# Fitting a helical minibinder to a Hoyosella HEPN domain

The target is a SAV-6107-like HEPN domain-containing protein from Hoyosella, possibly just one domain of it. Every structure and binding outcome here comes from computation, not measurement.

Target sequence: MRSQMSPAPCVSRPGAGVAAARARDLLRRADQLHAESVSECRADDKFRAAYLAALRGAATVLALYDKPQRRGRRTRNAWVLLEGVSEEWARWSGEFATYSRRRTAFEAGIASATLAEADGLCQLAGEFLDVVHETVFGLREPGAA

Starting design: MRERRRMLRQFRRLLRRAGRLIRFARDTARDPGVSREEVREAFRDVREMLRLVLRFRRKLLAQ

This is the structural model for those sequences.
Amino acid sequence: MRSQMSPAPCVSRPGAGVAAARARDLLRRADQLHAESVSECRADDKFRAAYLAALRGAATVLALYDKPQRRGRRTRNAWVLLEGVSEEWARWSGEFATYSRRRTAFEAGIASATLAEADGLCQLAGEFLDVVHETVFGLREPGAA
Amino acid sequence: MRERRRMLRQFRRLLRRAGRLIRFARDTARDPGVSREEVREAFRDVREMLRLVLRFRRKLLAQ
Repeated sequence: MRSQMSPAPCVSRPGAGVAAARARDLLRRADQLHAESVSECRADDKFRAAYLAALRGAATVLALYDKPQRRGRRTRNAWVLLEGVSEEWARWSGEFATYSRRRTAFEAGIASATLAEADGLCQLAGEFLDVVHETVFGLREPGAA
Repeated sequence: MRERRRMLRQFRRLLRRAGRLIRFARDTARDPGVSREEVREAFRDVREMLRLVLRFRRKLLAQ
């Protein structure tokens, strides 16, 4: 009988190599999009920029923690992929899934974003990117001023 | 008034991110095992973030 042995989990080690450089580049672009969203006056443009910022944030996390072999033949949906990284990241993807459905309606022409909706997404994207920043650059002494 | 408070909250968030990038670049520059290219990229990230901070500040002052 073959013995079952659980493989030891491979610990992710962010902050080194090509993956870290890509994560920093993706996160820089996410910051740019989020800042654009904050300053947009038109609700549709604000919503779009905030949603794209969140997508770049998700891509940042995936660049650090998603295994290359898993990405090759599976889904390309960033929110579904993010669910597979950890329970914490799955909660974030759940928050953004509601807005993903709204975006589909906007693109189909059957609805337009309200400014309140766009502001809510912009706020959520900002909170998400804070967590991604903490992940990418580490929390070494979070209370030190 | 409410929009200004919201923009200020997001600006403080951006400043916190900038501070994190600056600390990361400082630590990267002090690490003898890190290549010069990695140090240059860390400071490029800081520079791009500071440009973004300054652009946002101009928008706040225009309110």

The 63-residue binder lays two helices against a largely helical surface. On its first helix, R6 pairs with target D119, while R13, R16 and R17 converge on target D130. Further along, binder R20, L21 and F24 gather around target F137. On the second helix, D45 forms salt bridges with target R24 and R28, and L52 and F56 rest on the stretch from target D31 to V38.

Each mutant is made from, and compared with, the best design so far, which we call the template. Mutations always refer to the binder.

## 1. D45→E

With D45→E built in, the binder is predicted to be a looser partner for the target. The aspartate, on the second helix, bridges to target R24 and R28. Glutamate keeps the charge but adds a methylene, which may put the carboxylate in the wrong place. The mutant has no reliable docked position, so that remains an inference.

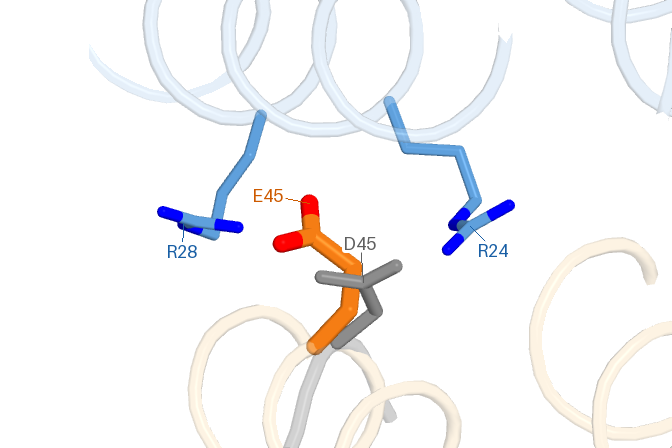
D45→E overlaid on the template's pose beside target R24 and R28, with the old side chain gray, the new one orange and target residues blue. In every panel, a dashed line is a polar contact in that particular model; the text goes by what most predictions agree on, which may be fewer bonds.

## 2. E48→D + L52→S

The E48→D + L52→S mutant is computed to bind worse than the template. On the second helix, E48 lies against target R28, and L52 against target D31, Q32 and A35. Both replacements are shorter, and serine also gives up a hydrophobic surface. The complex becomes uncertain, and either change could be responsible.

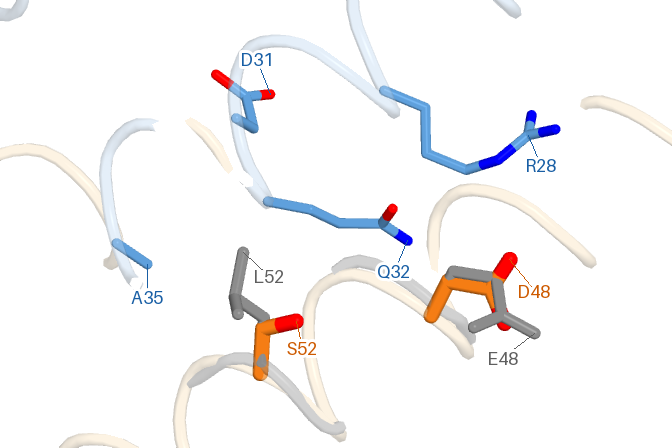
E48→D + L52→S overlaid on the template's pose, with target R28, D31, Q32 and A35.

## 3. R17→Y + E41→Q

Carrying R17→Y + E41→Q, the binder makes a weaker predicted interaction, with no well-defined pose. R17 forms salt bridges with target D31 and D130, which tyrosine cannot do, whereas E41 only grazes target R24. That makes position 17 the likelier cause, though the two are not separated.

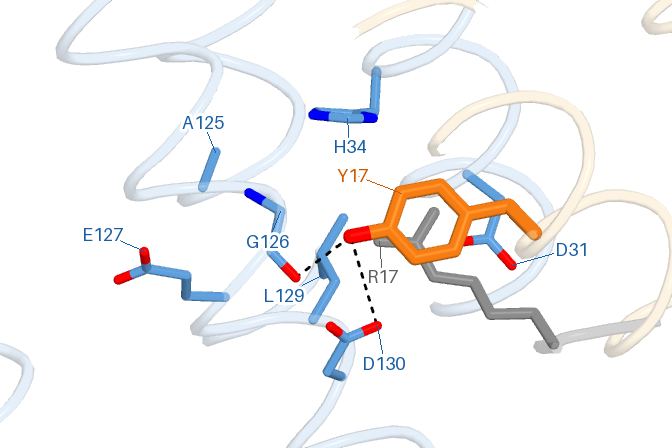
R17→Y near target D31, H34, G126, L129 and D130.

## 4. F24→H

The mutation F24→H has essentially no net effect on predicted binding. On the first helix, the phenylalanine packs against target R24 and F137. Histidine lets go of the arginine but still meets F137, so a smaller, more polar ring seems adequate in this setting. The template keeps F24.

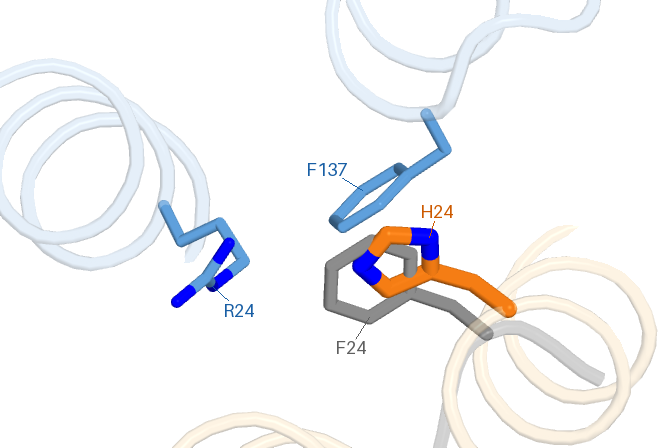
F24→H beside target R24 and F137.

## 5. R13→L + R17→A

Introduce R13→L + R17→A, and the target is expected to hold the binder more loosely. These arginines sit one turn apart, and each pairs with target D130 and hydrogen-bonds to the backbone of target G126. Leucine and alanine can do neither. The mutant does not dock convincingly, plausibly because this acidic patch loses both partners at once.

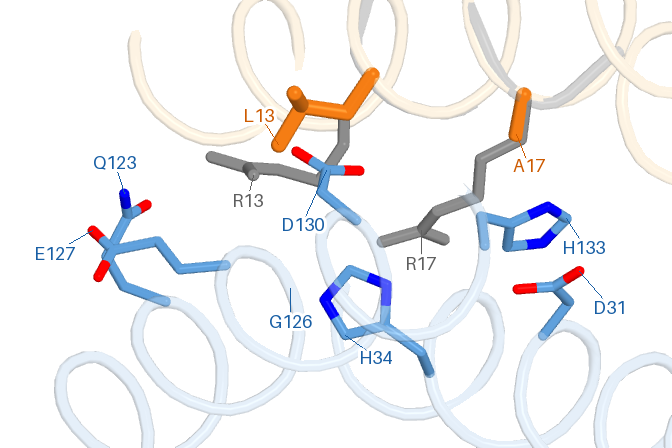
R13→L + R17→A overlaid on the template's pose, with target D31, G126, E127, D130 and H133.

## 6. R13→N + E48→W

The R13→N + E48→W mutant is a poorer binder in the prediction, and its placement is uncertain. Asparagine lacks the charge and reach that R13 brings to target D130. On the other helix, a bulky indole replaces the glutamate lying against target R28. Both changes cost favorable charge, and we cannot divide the blame.

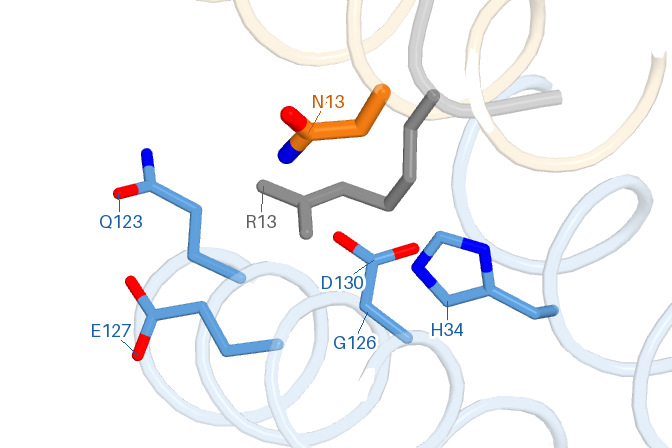
R13→N near target G126, E127 and D130.

## 7. R13→N + R17→W

With R13→N + R17→W, the modelled interaction is weaker than the template's. Once again both arginines lose the charge they offer target D130, and no dependable pose emerges. Because the mutations arrive together, this says little about either replacement alone.

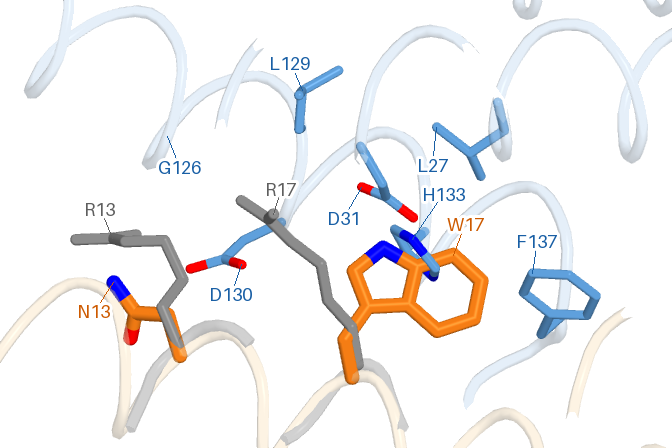
R13→N + R17→W overlaid on the template's pose, with target D31, G126, D130 and H133.

## 8. Q10→E + R20→V

Making Q10→E + R20→V brings a large enhancement in predicted binding. Position 10 stays against target V38 but loses its hydrogen bonds to target H34 and Q123. Valine at position 20 keeps the packing on target H133 and F137 while giving up arginine's salt bridge to target E134.

Lost polar contacts hardly explain a gain. A compact hydrophobic side chain may suit the aromatic patch better than a flexible charged one, and both changes reduce the binder's considerable positive charge. Neither mutation can claim the credit alone, and both go forward in the new template.

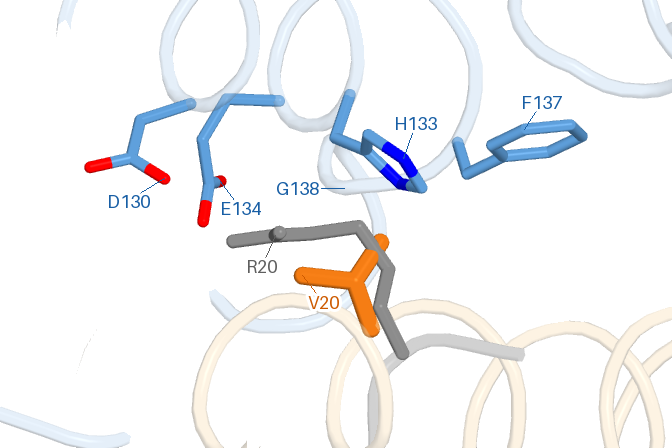
R20→V beside target H133, E134 and F137.

## 9. R17→W

When R17→W is engineered into this template, the target is predicted to find a tighter partner. The arginine bridges target D31 and D130, hydrogen-bonds to target H34 and G126, and lies on target L129 and H133. Tryptophan keeps a hydrogen bond to D130 and spreads across D130, H133, E134 and L139. The indole probably suits this spot by combining a hydrogen-bond donor with a broad packing face.

The binder also shifts. Its R13 leaves target G126 and E127 and takes over the salt bridge to target D31, while its E10 reaches target A35 and its F24 reaches target G15. Asparagine could not have supplied that bridge in mutant 7, which may explain the contrast, although that mutant also lacked E10 and V20. W17 joins the template.

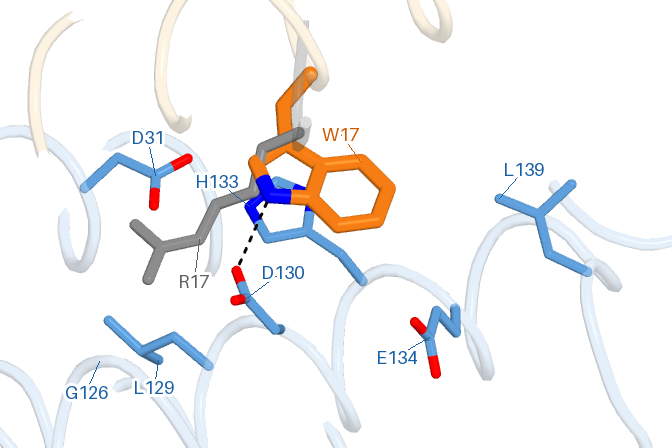
R17→W among target D31, D130, H133, E134 and L139.

## 10. R16→Q

The R16→Q mutant is computed to be a far worse binder than the template. By now R16 has no persistent contact with the target, and glutamine makes none either. Yet the pose moves, and binder W17 loses its hydrogen bond and packing with target D130. Arginine may help indirectly, through helix stability or longer-range attraction, but the local contacts do not tell us.

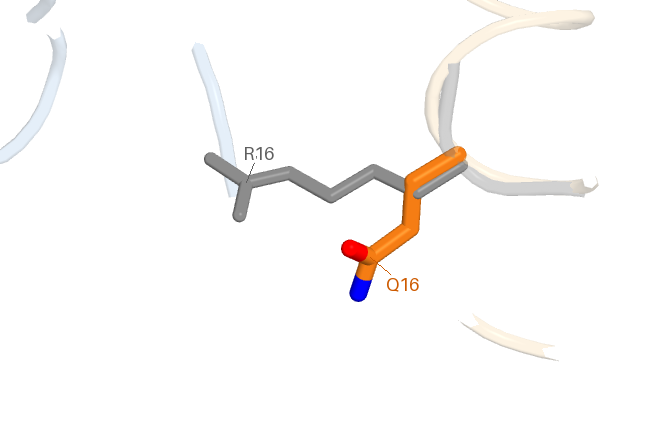
R16→Q with the template overlaid on the mutant's pose, and no target residue near enough to draw.

## 11. D45→E

Carrying D45→E, the current template forms a much weaker predicted interaction and loses its defined pose. D45 still pairs with target R24 and R28, and lengthening it is unfavorable in both backgrounds. This suggests that the position depends on geometry as well as charge.

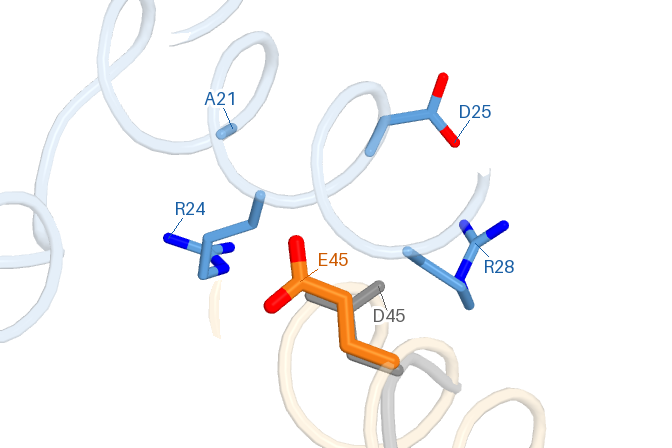
D45→E overlaid on the template's pose, with target A21, R24, D25 and R28.

## 12. R6→G + E48→R

The pair R6→G + E48→R severely impairs predicted binding, leaving no trustworthy complex. Glycine removes the salt bridge to target D119 and tends to destabilize a helix. Arginine at position 48 puts a positive charge where glutamate lay against target R28. Either could account for the loss.

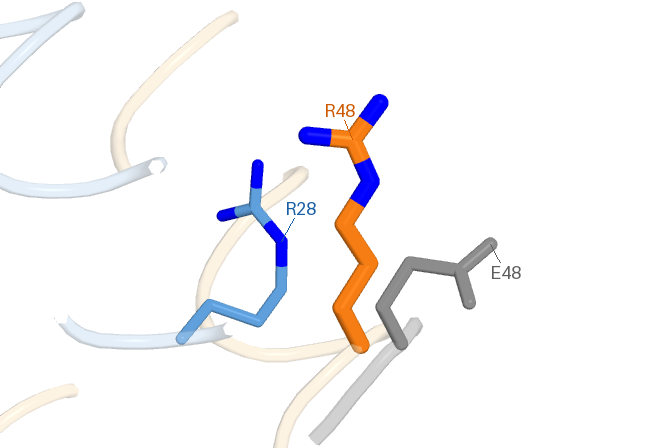
E48→R beside target R28.

## 13. F24→H + K59→H

With F24→H + K59→H installed, the binder is expected to be a much looser partner, and its position is unresolved. F24 now touches target G15 and A16 as well as R24 and F137, while K59 hydrogen-bonds to target S39. F24→H is tolerated in mutant 4, but the phenylalanine has since acquired new neighbors, so we cannot simply blame K59→H.

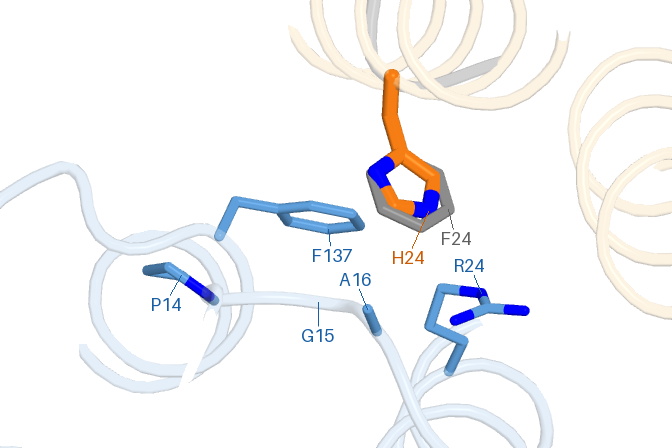
F24→H overlaid on the template's pose, with target G15, A16, R24 and F137.

## 14. V20→A + R55→Q

The V20→A + R55→Q mutant binds far worse in the model, without settling into a clear pose. V20 packs on target F137 and L139, and alanine would cover less of that hydrophobic surface. R55, on the second helix, only brushes target Q32. The packing loss is the visible suspect, but this pair cannot establish it.

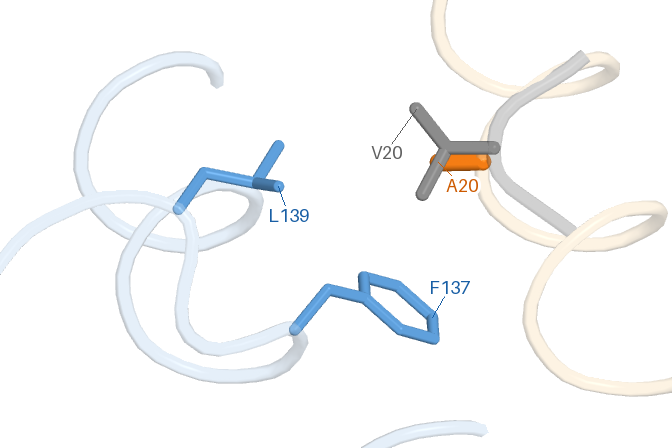
V20→A overlaid on the template's pose beside target F137 and L139.

## 15. R55→Q

With R55→Q alone, the predicted interaction is much weaker than the template's. The marginal contact with target Q32 disappears, and binder F24 slips off target G15. Such small changes do not explain so large a drop. Since R55→Q is damaging by itself, mutant 14 tells us little about alanine at position 20.

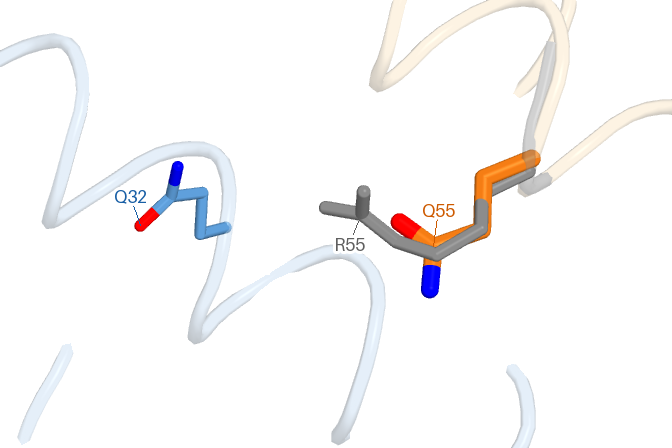
R55→Q near target Q32.

## 16. F56→H

The change F56→H causes a large impairment in computed binding. The phenylalanine, on the second helix, covers target A35 and V38, whereas histidine scarcely reaches V38. Elsewhere, binder M49 gains contact with target D31 and binder W17 comes away from target L139. A smaller, polar ring is probably a poor cover for these aliphatic side chains.

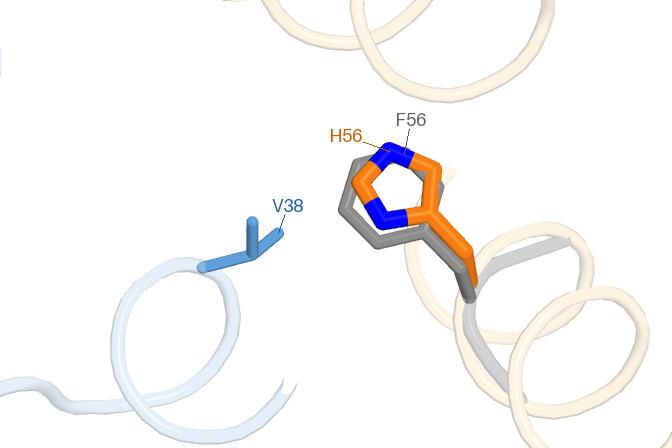
F56→H beside target V38, with the template overlaid on the mutant's pose.

## 17. L52→I

Given L52→I, the binder is predicted to be about as good a partner as before. Leucine rests on target D31 and Q32, and isoleucine on target R28 and Q32. The position apparently accepts a different branching pattern when size and hydrophobicity are preserved. The template keeps L52.

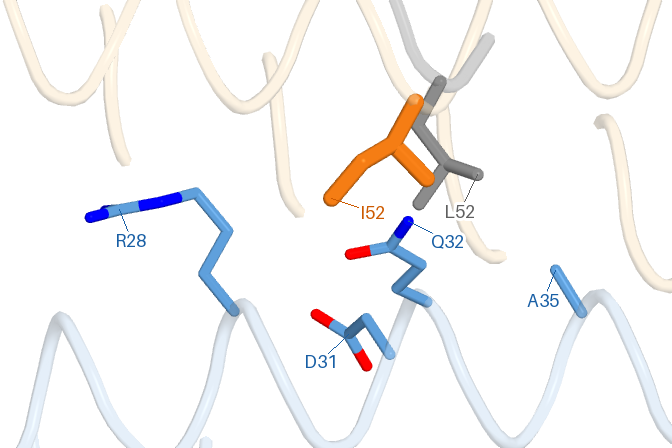
L52→I among target R28, D31, Q32 and A35.

## 18. W17→H

The W17→H mutant is predicted to bind far worse than the template. Histidine hydrogen-bonds to target D31 and D130 and packs on target L129 and H133, but no longer reaches E134 or L139. The pose shifts, undoing the bridge from binder R13 to target D31 and the contact of binder F24 with target G15. Hydrogen bonding alone seems unable to replace the indole's broad surface and the pose that accompanies it.

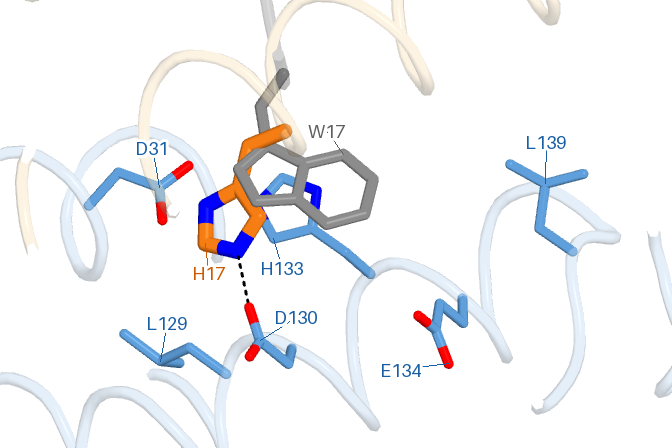
W17→H among target D31, L129, D130, H133, E134 and L139.

## The resulting design

The best design is mutant 9, which carries Q10→E + R17→W + R20→V. It has a confidently modelled interface and is predicted to bind far better than the starting design.

Final sequence: MRERRRMLREFRRLLRWAGVLIRFARDTARDPGVSREEVREAFRDVREMLRLVLRFRRKLLAQ

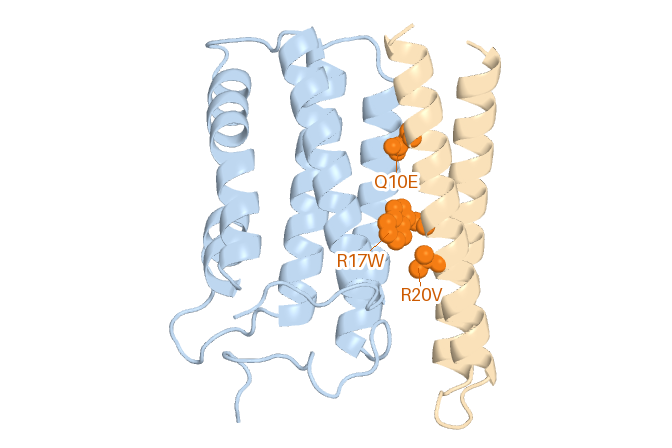
The whole final complex, with the target pale blue, the binder pale orange and the side chains changed from the start as orange spheres.

## What this target wants from a binder

On the first helix, the predictions favor a large aromatic hydrogen-bond donor at position 17, where tryptophan spans target D130, H133, E134 and L139. Beside it, arginine at position 13 pairs with target D31 and D130. V20, L21 and F24 form a hydrophobic cluster around target F137, while E10 hydrogen-bonds to target H34 and R6 pairs with target D119. The evidence for R6, E10, R13 and V20 rests on contacts and paired mutations, so it is less direct.

On the second helix, the predictions favor a short acid at position 45 facing target R24 and R28, and phenylalanine at position 56 over target A35 and V38. Position 52 accepts leucine or isoleucine. E48 and K59 are sensible to retain, though neither is tested alone.

The models argue against histidine at position 17 or 56, lengthening D45, and removing the arginines at positions 13 and 17 together. They also disfavor glutamine in place of R16 or R55, so a side chain with little direct contact is not necessarily free to change.